The binder covers a surface of a DUF488 domain-containing protein that is made mostly of loops, where arginines and lysines lie among hydrophobic side chains and exposed backbone. The 76-residue minibinder meets it with two helices and their connecting loop. Structures and outcomes alike are computed, not measured, with each swap judged from a model of the complex.

Target sequence: MDIRLKRAYDHAARSDGPRILVDRIWPRGVAKEDADIAHWLKGLAPSSELRKWFGHDPDRWPGFRDRYFKELKSDGAAEDLDLFRQILKEHKRVTLVFAAKDTDHNNAVALRDFALSDQL

Starting binder: SKEEARRWLQAEFAEGARQYREEGYTPREIQEELVYMGEGLLEYQRNRGQLTPEFLEAHEEVLAEFLRALEEEARQ

Here is the predicted structure of the unmutated complex.
């Protein structure tokens, strides 16, 4: 399974496969018709409380990742997580789209880790 | 034009601020998010070859207007 990550502000490419937005808020400035988003899975976005607590602070990354994994296992994420599993079965490649500036410490990185760790 | 850029930016920043308020963000938290979002807007325009001097000037002005309004709100 090839799970790519791409910022919402970078160009969409056919080589991305299905593009899956995993943020709670649509990236401002990016027109929906230009974003080429196949699926907007809001249920996979971290809660606002968790996002605010993390505050884009790399020192909080391990804590963010652990709490986010718990949110993904909760009932609130279950429907979108099931759809995510189905998309991964149907495609050789997907791209998780996210707005965060830090490309190493964000929710899309954590979601990919979750998917590759067999916790799906 | 700069005027068109200003109108577009005003709409985008207003909607962003509205969504953050709905998510329970305070005025100071929204200020931080708008700066962060503004950087993304510039990146997006740059990647599309549409980052003009007029857009940059409009961006700086509109962002400053929202930050001032939010600072006033936070002080209350």
């Amino acid at each position: 399974m090839d799970i790519r990550l791409k910022r919402a502000y970078d160009h969409a490419a056919r080589s991305d496969g299905p593009r899956i937005l995993v943020d709670r808020i649509w990236p401002r400035g990016v027109a929906k018709e230009d974003a080429d988003i196949a699926h907007w899975l809001k249920g996979l976005a971290p809660s606002s409380e968790l996002r605010k607590w993390f505050g884009h602070d790399p020192d909080r990354w391990p804590g963010f990742r652990d709490r986010y994994f718990k949110e993904l296992k909760s009932d609130g994420a279950a429907e979108d997580l099931d759809l995510f599993r189905q998309i991964l079965k149907e495609h050789k490649r997907v791209t998780l789209v996210f707005a965060a500036k830090d490309t190493d410490h964000n929710n899309a990185v954590a979601l990919r880790d979750f998917a590759l760790s067999d916790q799906l | 034009s700069k005027e068109e850029a200003r109108r577009w930016l005003q709409a985008e920043f207003a909607e962003g601020a509205r969504q953050y308020r709905e998510e329970g963000y305070t005025p100071r938290e929204i200020q931080e998010e708008l700066v962060y979002m503004g950087e993304g807007l510039l990146e997006y325009q740059r990647n599309r070859g549409q980052l003009t001097p007029e857009f940059l000037e409009a961006h700086e002005e509109v962002l400053a207007e929202f930050l001032r309004a939010l600072e006033e709100e936070a002080r209350q």

All swaps are in the binder. Each mutant is made from and compared with the template, the best design so far.

## Mutant 1

Swapping E to Y at position 12 and E to W at position 29 is predicted to diminish binding greatly. In helix 1, E12 pairs with target R28 and hydrogen-bonds to the target's G29 backbone, while E29 in helix 2 only grazes target K52. The mutant cannot be placed reliably, plausibly because E12's interactions are lost.

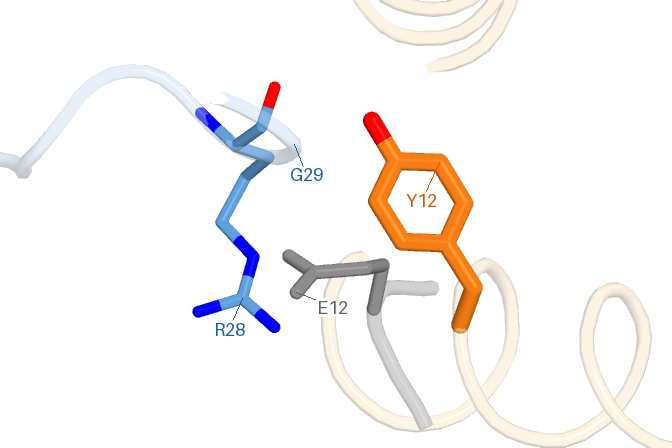
E to Y at position 12 near target R28 and G29, with the old side chain gray, the new orange and target residues blue. Dashes in these pictures mark polar contacts in a single prediction; a bond that most other predictions lack is treated as absent in the text.

## Mutant 2

Y to L at position 25, in the loop, is disfavored by the calculation. Leucine still rests against target K52 but cannot make tyrosine's hydrogen bond to target R51, which may contribute.

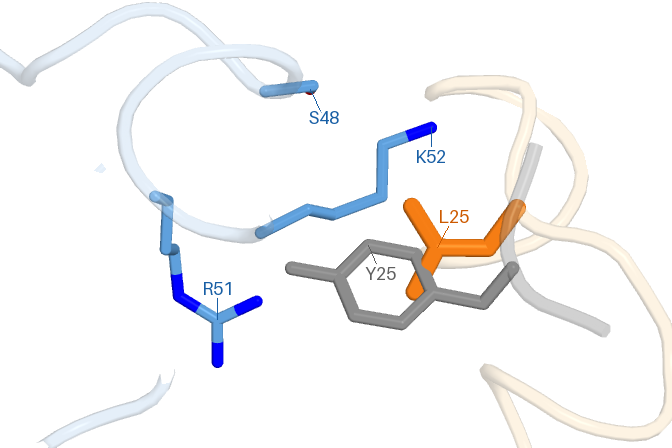
Y to L at position 25, with target S48, R51 and K52.

## Mutant 3

W to Y at position 8, in helix 1, is predicted to boost binding and is carried forward. Tryptophan simply lies against target G29, whereas tyrosine hydrogen-bonds to its backbone. This apparently outweighs a lost contact between binder L41 and target R28.

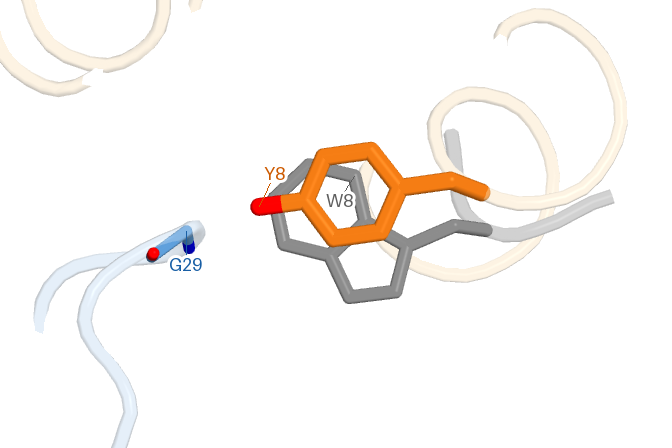
W to Y at position 8, beside target G29.

## Mutant 4

E to P at position 32, in helix 2, leaves predicted binding about the same, and the template stays. Neither residue makes lasting contact with the target.

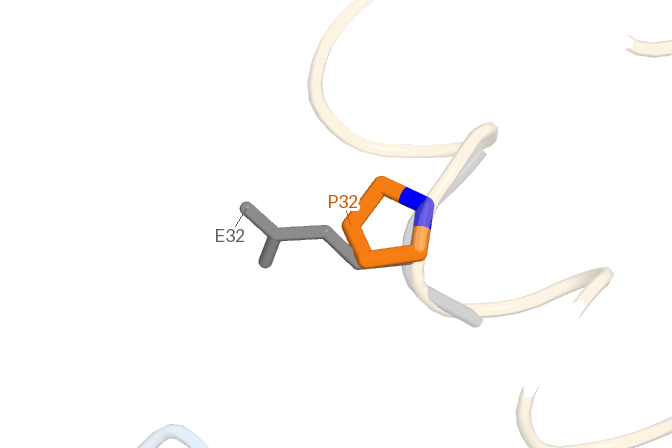
E to P at position 32, with no target residue close enough to draw.

## Mutant 5

E to K at position 23 with E to I at position 33 is strongly disfavored, and no dependable binding arrangement emerges. The glutamates, in helices 1 and 2, form salt bridges with target R24 and R51 respectively. Removing both and adding positive charge probably suits this basic patch poorly.

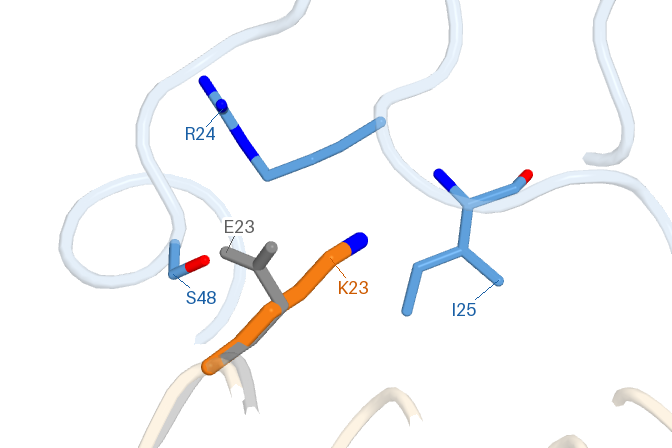
E to K at position 23, overlaid on the template's pose, with target R24, I25 and S48.

## Mutant 6

E to D at position 29 is predicted to diminish binding. In the current template, E29 forms a salt bridge with target K52. Aspartate keeps the charge but hardly reaches the lysine, suggesting that length matters. Binder Y36 also loses contact with target A100.

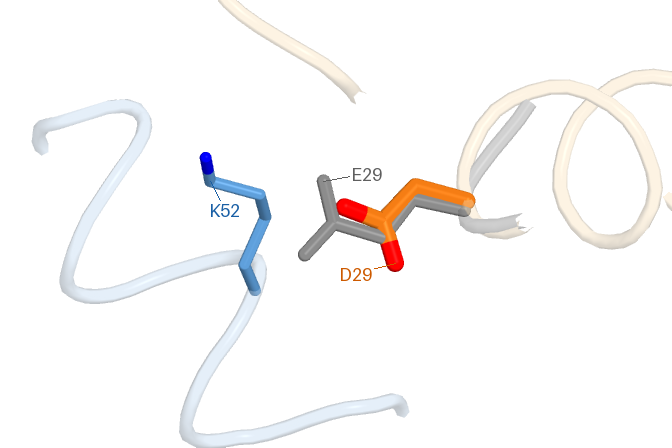
E to D at position 29, beside target K52.

## Mutant 7

Y to F at position 20 with M to Y at position 37 is favored, and both enter the template. Either ring at position 20, in helix 1, contacts target I25. In helix 2, methionine meets only target R28, while tyrosine also covers target P27 and A99. Neither swap can be credited separately.

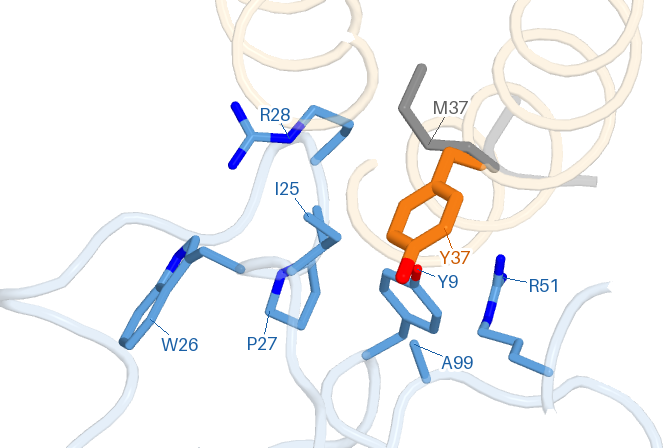
M to Y at position 37, with target residues including P27, R28 and A99.

## Mutant 8

F to Y at position 20 plus Y to L at position 36 is predicted to diminish binding sharply. Position 20 keeps its contact with target I25. In helix 2, Y36 nestles against target H56, A100 and K101 and hydrogen-bonds to that lysine's backbone. Leucine sustains none of this, the likelier source of the drop.

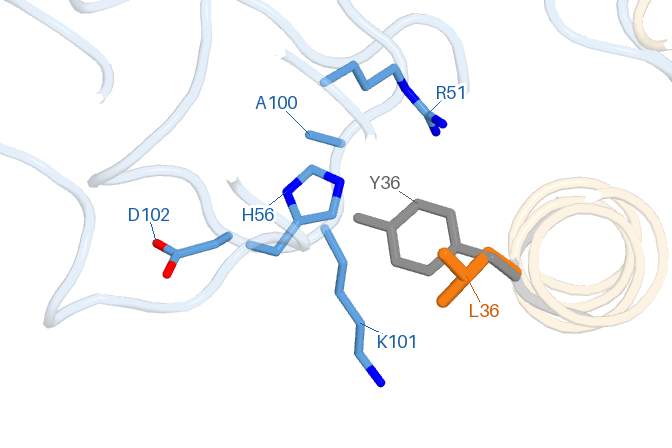
Y to L at position 36, with target residues including H56, A100 and K101.

## Mutant 9

With Y to H at position 25 and Y to M at position 37, the design is heavily disfavored. Histidine keeps the hydrogen bond to target R51 and contact with target K52, but loses the contact Y25 now makes with target S48. Methionine gives up target P27 and A99. These modest losses do not readily explain so large a drop.

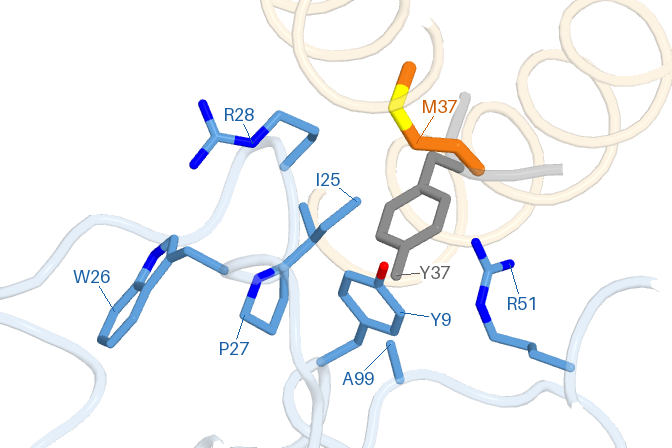
Y to M at position 37, with target residues including P27, R28 and A99.

## Mutant 10

Combining F to Y at position 20 with E to R at position 33 is predicted to diminish binding severely, leaving the binder's placement uncertain. Arginine puts a positive charge where E33 paired with target R51. Repulsion seems a likelier cause than the hydroxyl restored near target I25.

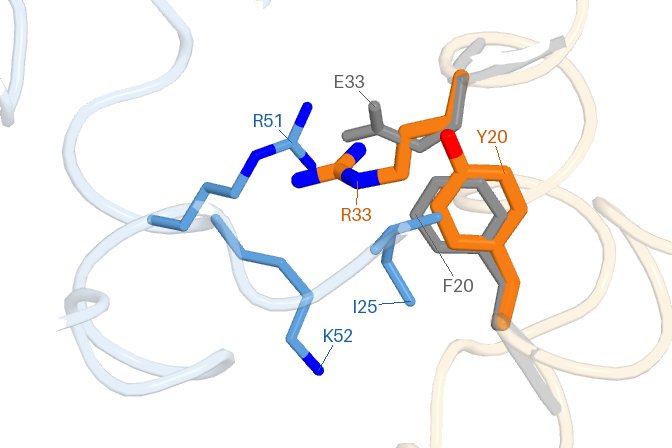
F to Y at position 20 and E to R at position 33, overlaid on the template's pose, with target I25, R51 and K52.

## Mutant 11

E to Y at position 29 with Y to D at position 37 is roughly neutral in the calculation and is not kept. Y29 still reaches target K52, without a salt bridge, and D37 contacts only target R28. Tyrosine's broad contact at position 37 thus appears dispensable, unless the swaps offset each other.

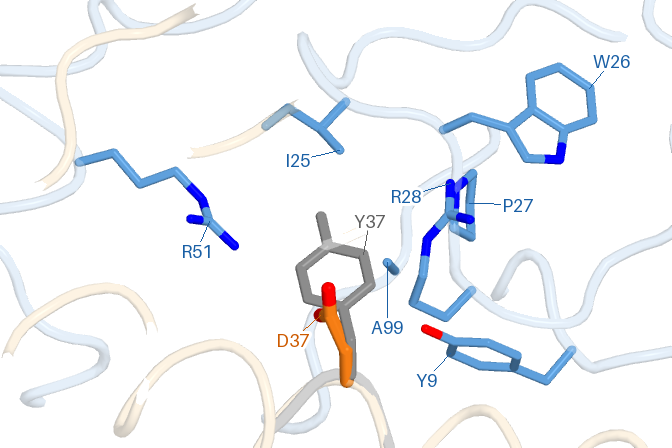
Y to D at position 37, with target residues including P27, R28 and A99.

## Mutant 12

Y to N at position 25 together with G to V at position 40 is strongly disfavored, yielding no trustworthy pose. Asparagine lacks the ring that lay against target S48 and K52. Valine may crowd target Y9, which G40 in helix 2 just brushes. Either swap could be responsible.

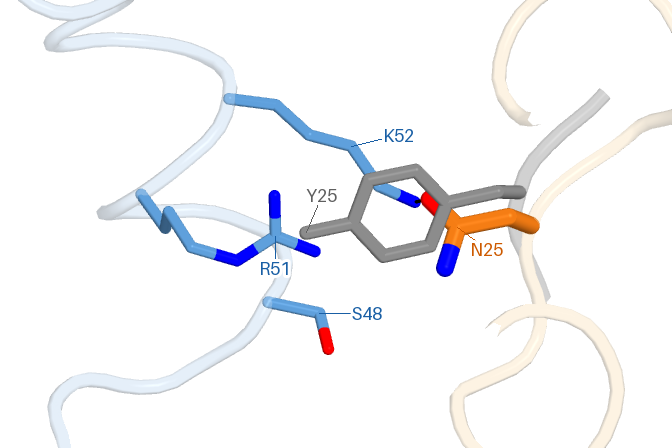
Y to N at position 25, with target S48, R51 and K52.

## Mutant 13

G to A at position 16 and Y to R at position 36 are together predicted to diminish binding greatly. The binder sits differently, with R36 against target W26, and the faint contact of position 16 in helix 1 moves from target R28 to I25. Losing Y36's hold around target K101 may permit this rearrangement.

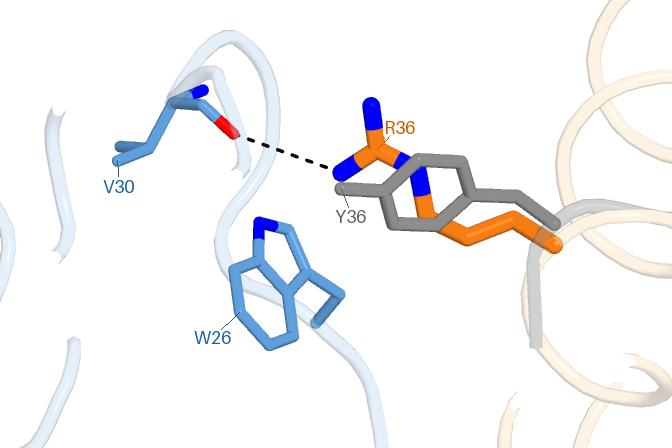
Y to R at position 36, with the old binder overlaid on the new pose, near target W26 and V30.

## Mutant 14

E to P at position 32 with Y to G at position 37 is predicted to boost binding greatly, and both join the template. P32 stays clear of the target and G37 only skims target R28, but binder E12 gains a backbone hydrogen bond with that arginine. Proline alone was neutral in an earlier template, which points to glycine, perhaps because it gives the target's loop room to settle.

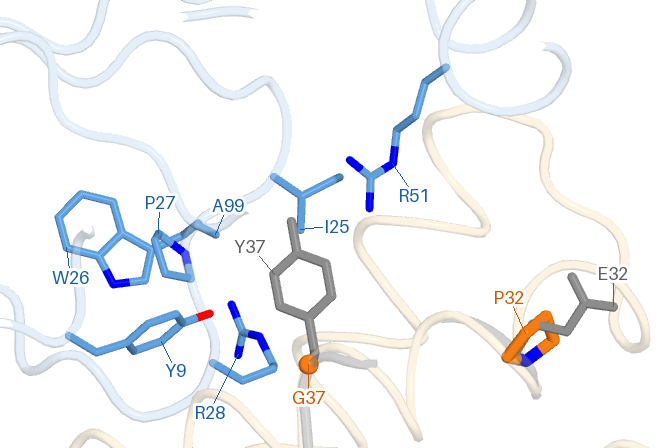
Y to G at position 37 and E to P at position 32, with target residues including P27, R28 and A99.

## Mutant 15

Q to D at position 19 plus G to Q at position 24 is heavily disfavored. In helix 1, D19 trades a hydrogen bond to the target's W26 backbone for a salt bridge with target R28. In the loop, Q24 adds hydrogen bonds with target R51 and K52. However, the binder shifts, losing E12's backbone bond with target R28 and E23's bond to target S48, which may outweigh the gains.

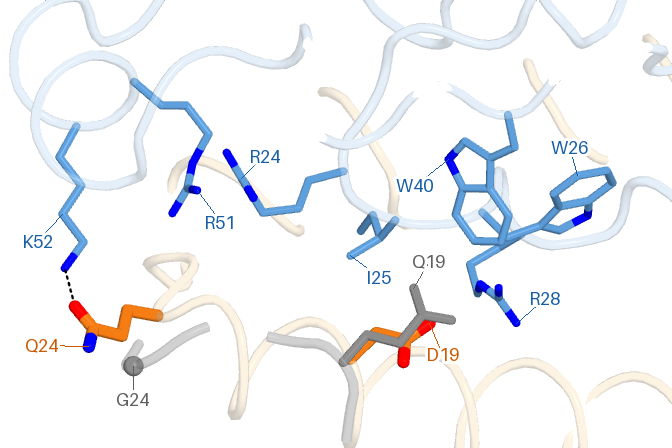
Q to D at position 19 and G to Q at position 24, with target residues including W26, R28, R51 and K52.

## Mutant 16

Swapping E to S at position 33 and E to R at position 43 is predicted to diminish binding sharply, with no reliable placement. Helix 2 loses the acids that paired with target R51 and R7. Any relief of repulsion between binder E43 and target D10 appears insufficient to compensate.

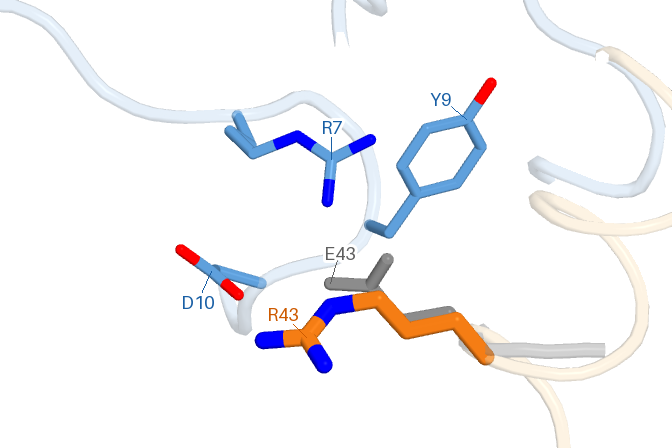
E to R at position 43, overlaid on the template's pose, with target R7, Y9 and D10.

## Mutant 17

F to E at position 20 with Y to N at position 44 is disfavored. E20 gains salt bridges with target R28 and R51, but binder E12 loses its bonds with that same R28, suggesting competition. In helix 2, N44 keeps contact with target Y9 and bonds to the target's G29 backbone, while giving up tyrosine's packing against target G29 and V30.

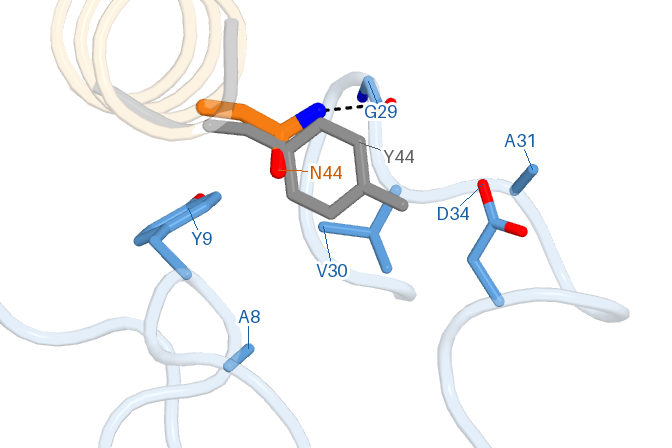
Y to N at position 44, with target residues including Y9, G29 and V30.

## What the target wants

The best design is mutant 14, strongly favored over the start by the calculation. It carries Y8, F20, P32 and G37.

Final binder: SKEEARRYLQAEFAEGARQFREEGYTPREIQPELVYGGEGLLEYQRNRGQLTPEFLEAHEEVLAEFLRALEEEARQ

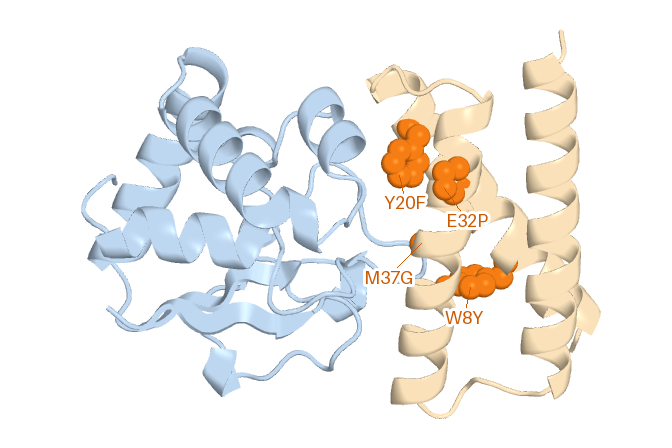
The final complex, with the target pale blue, the binder pale orange and side chains that differ from the start as orange spheres.

The predictions favor glutamates facing the target's basic residues: binder E12, E23, E33 and E43 pair with target R28, R24, R51 and R7 respectively, although each was replaced only alongside another swap. Position 29 appears to need enough length to reach target K52.

Aromatic residues supply much of the remaining modelled interface. Binder Y8 bonds to the target's G29 backbone, F20 covers target I25, Y25 lies against target S48 and K52, Y36 fits among target H56, A100 and K101, and Y44 spans target Y9, G29 and V30. At position 37 the most favored design has glycine, accompanied by proline at 32.

The predictions argue against reversing the interface's negative charges, replacing Y25 or Y36, or adding acids that could compete with E12 for target R28. Extra contacts are not favored when they come at the cost of this network.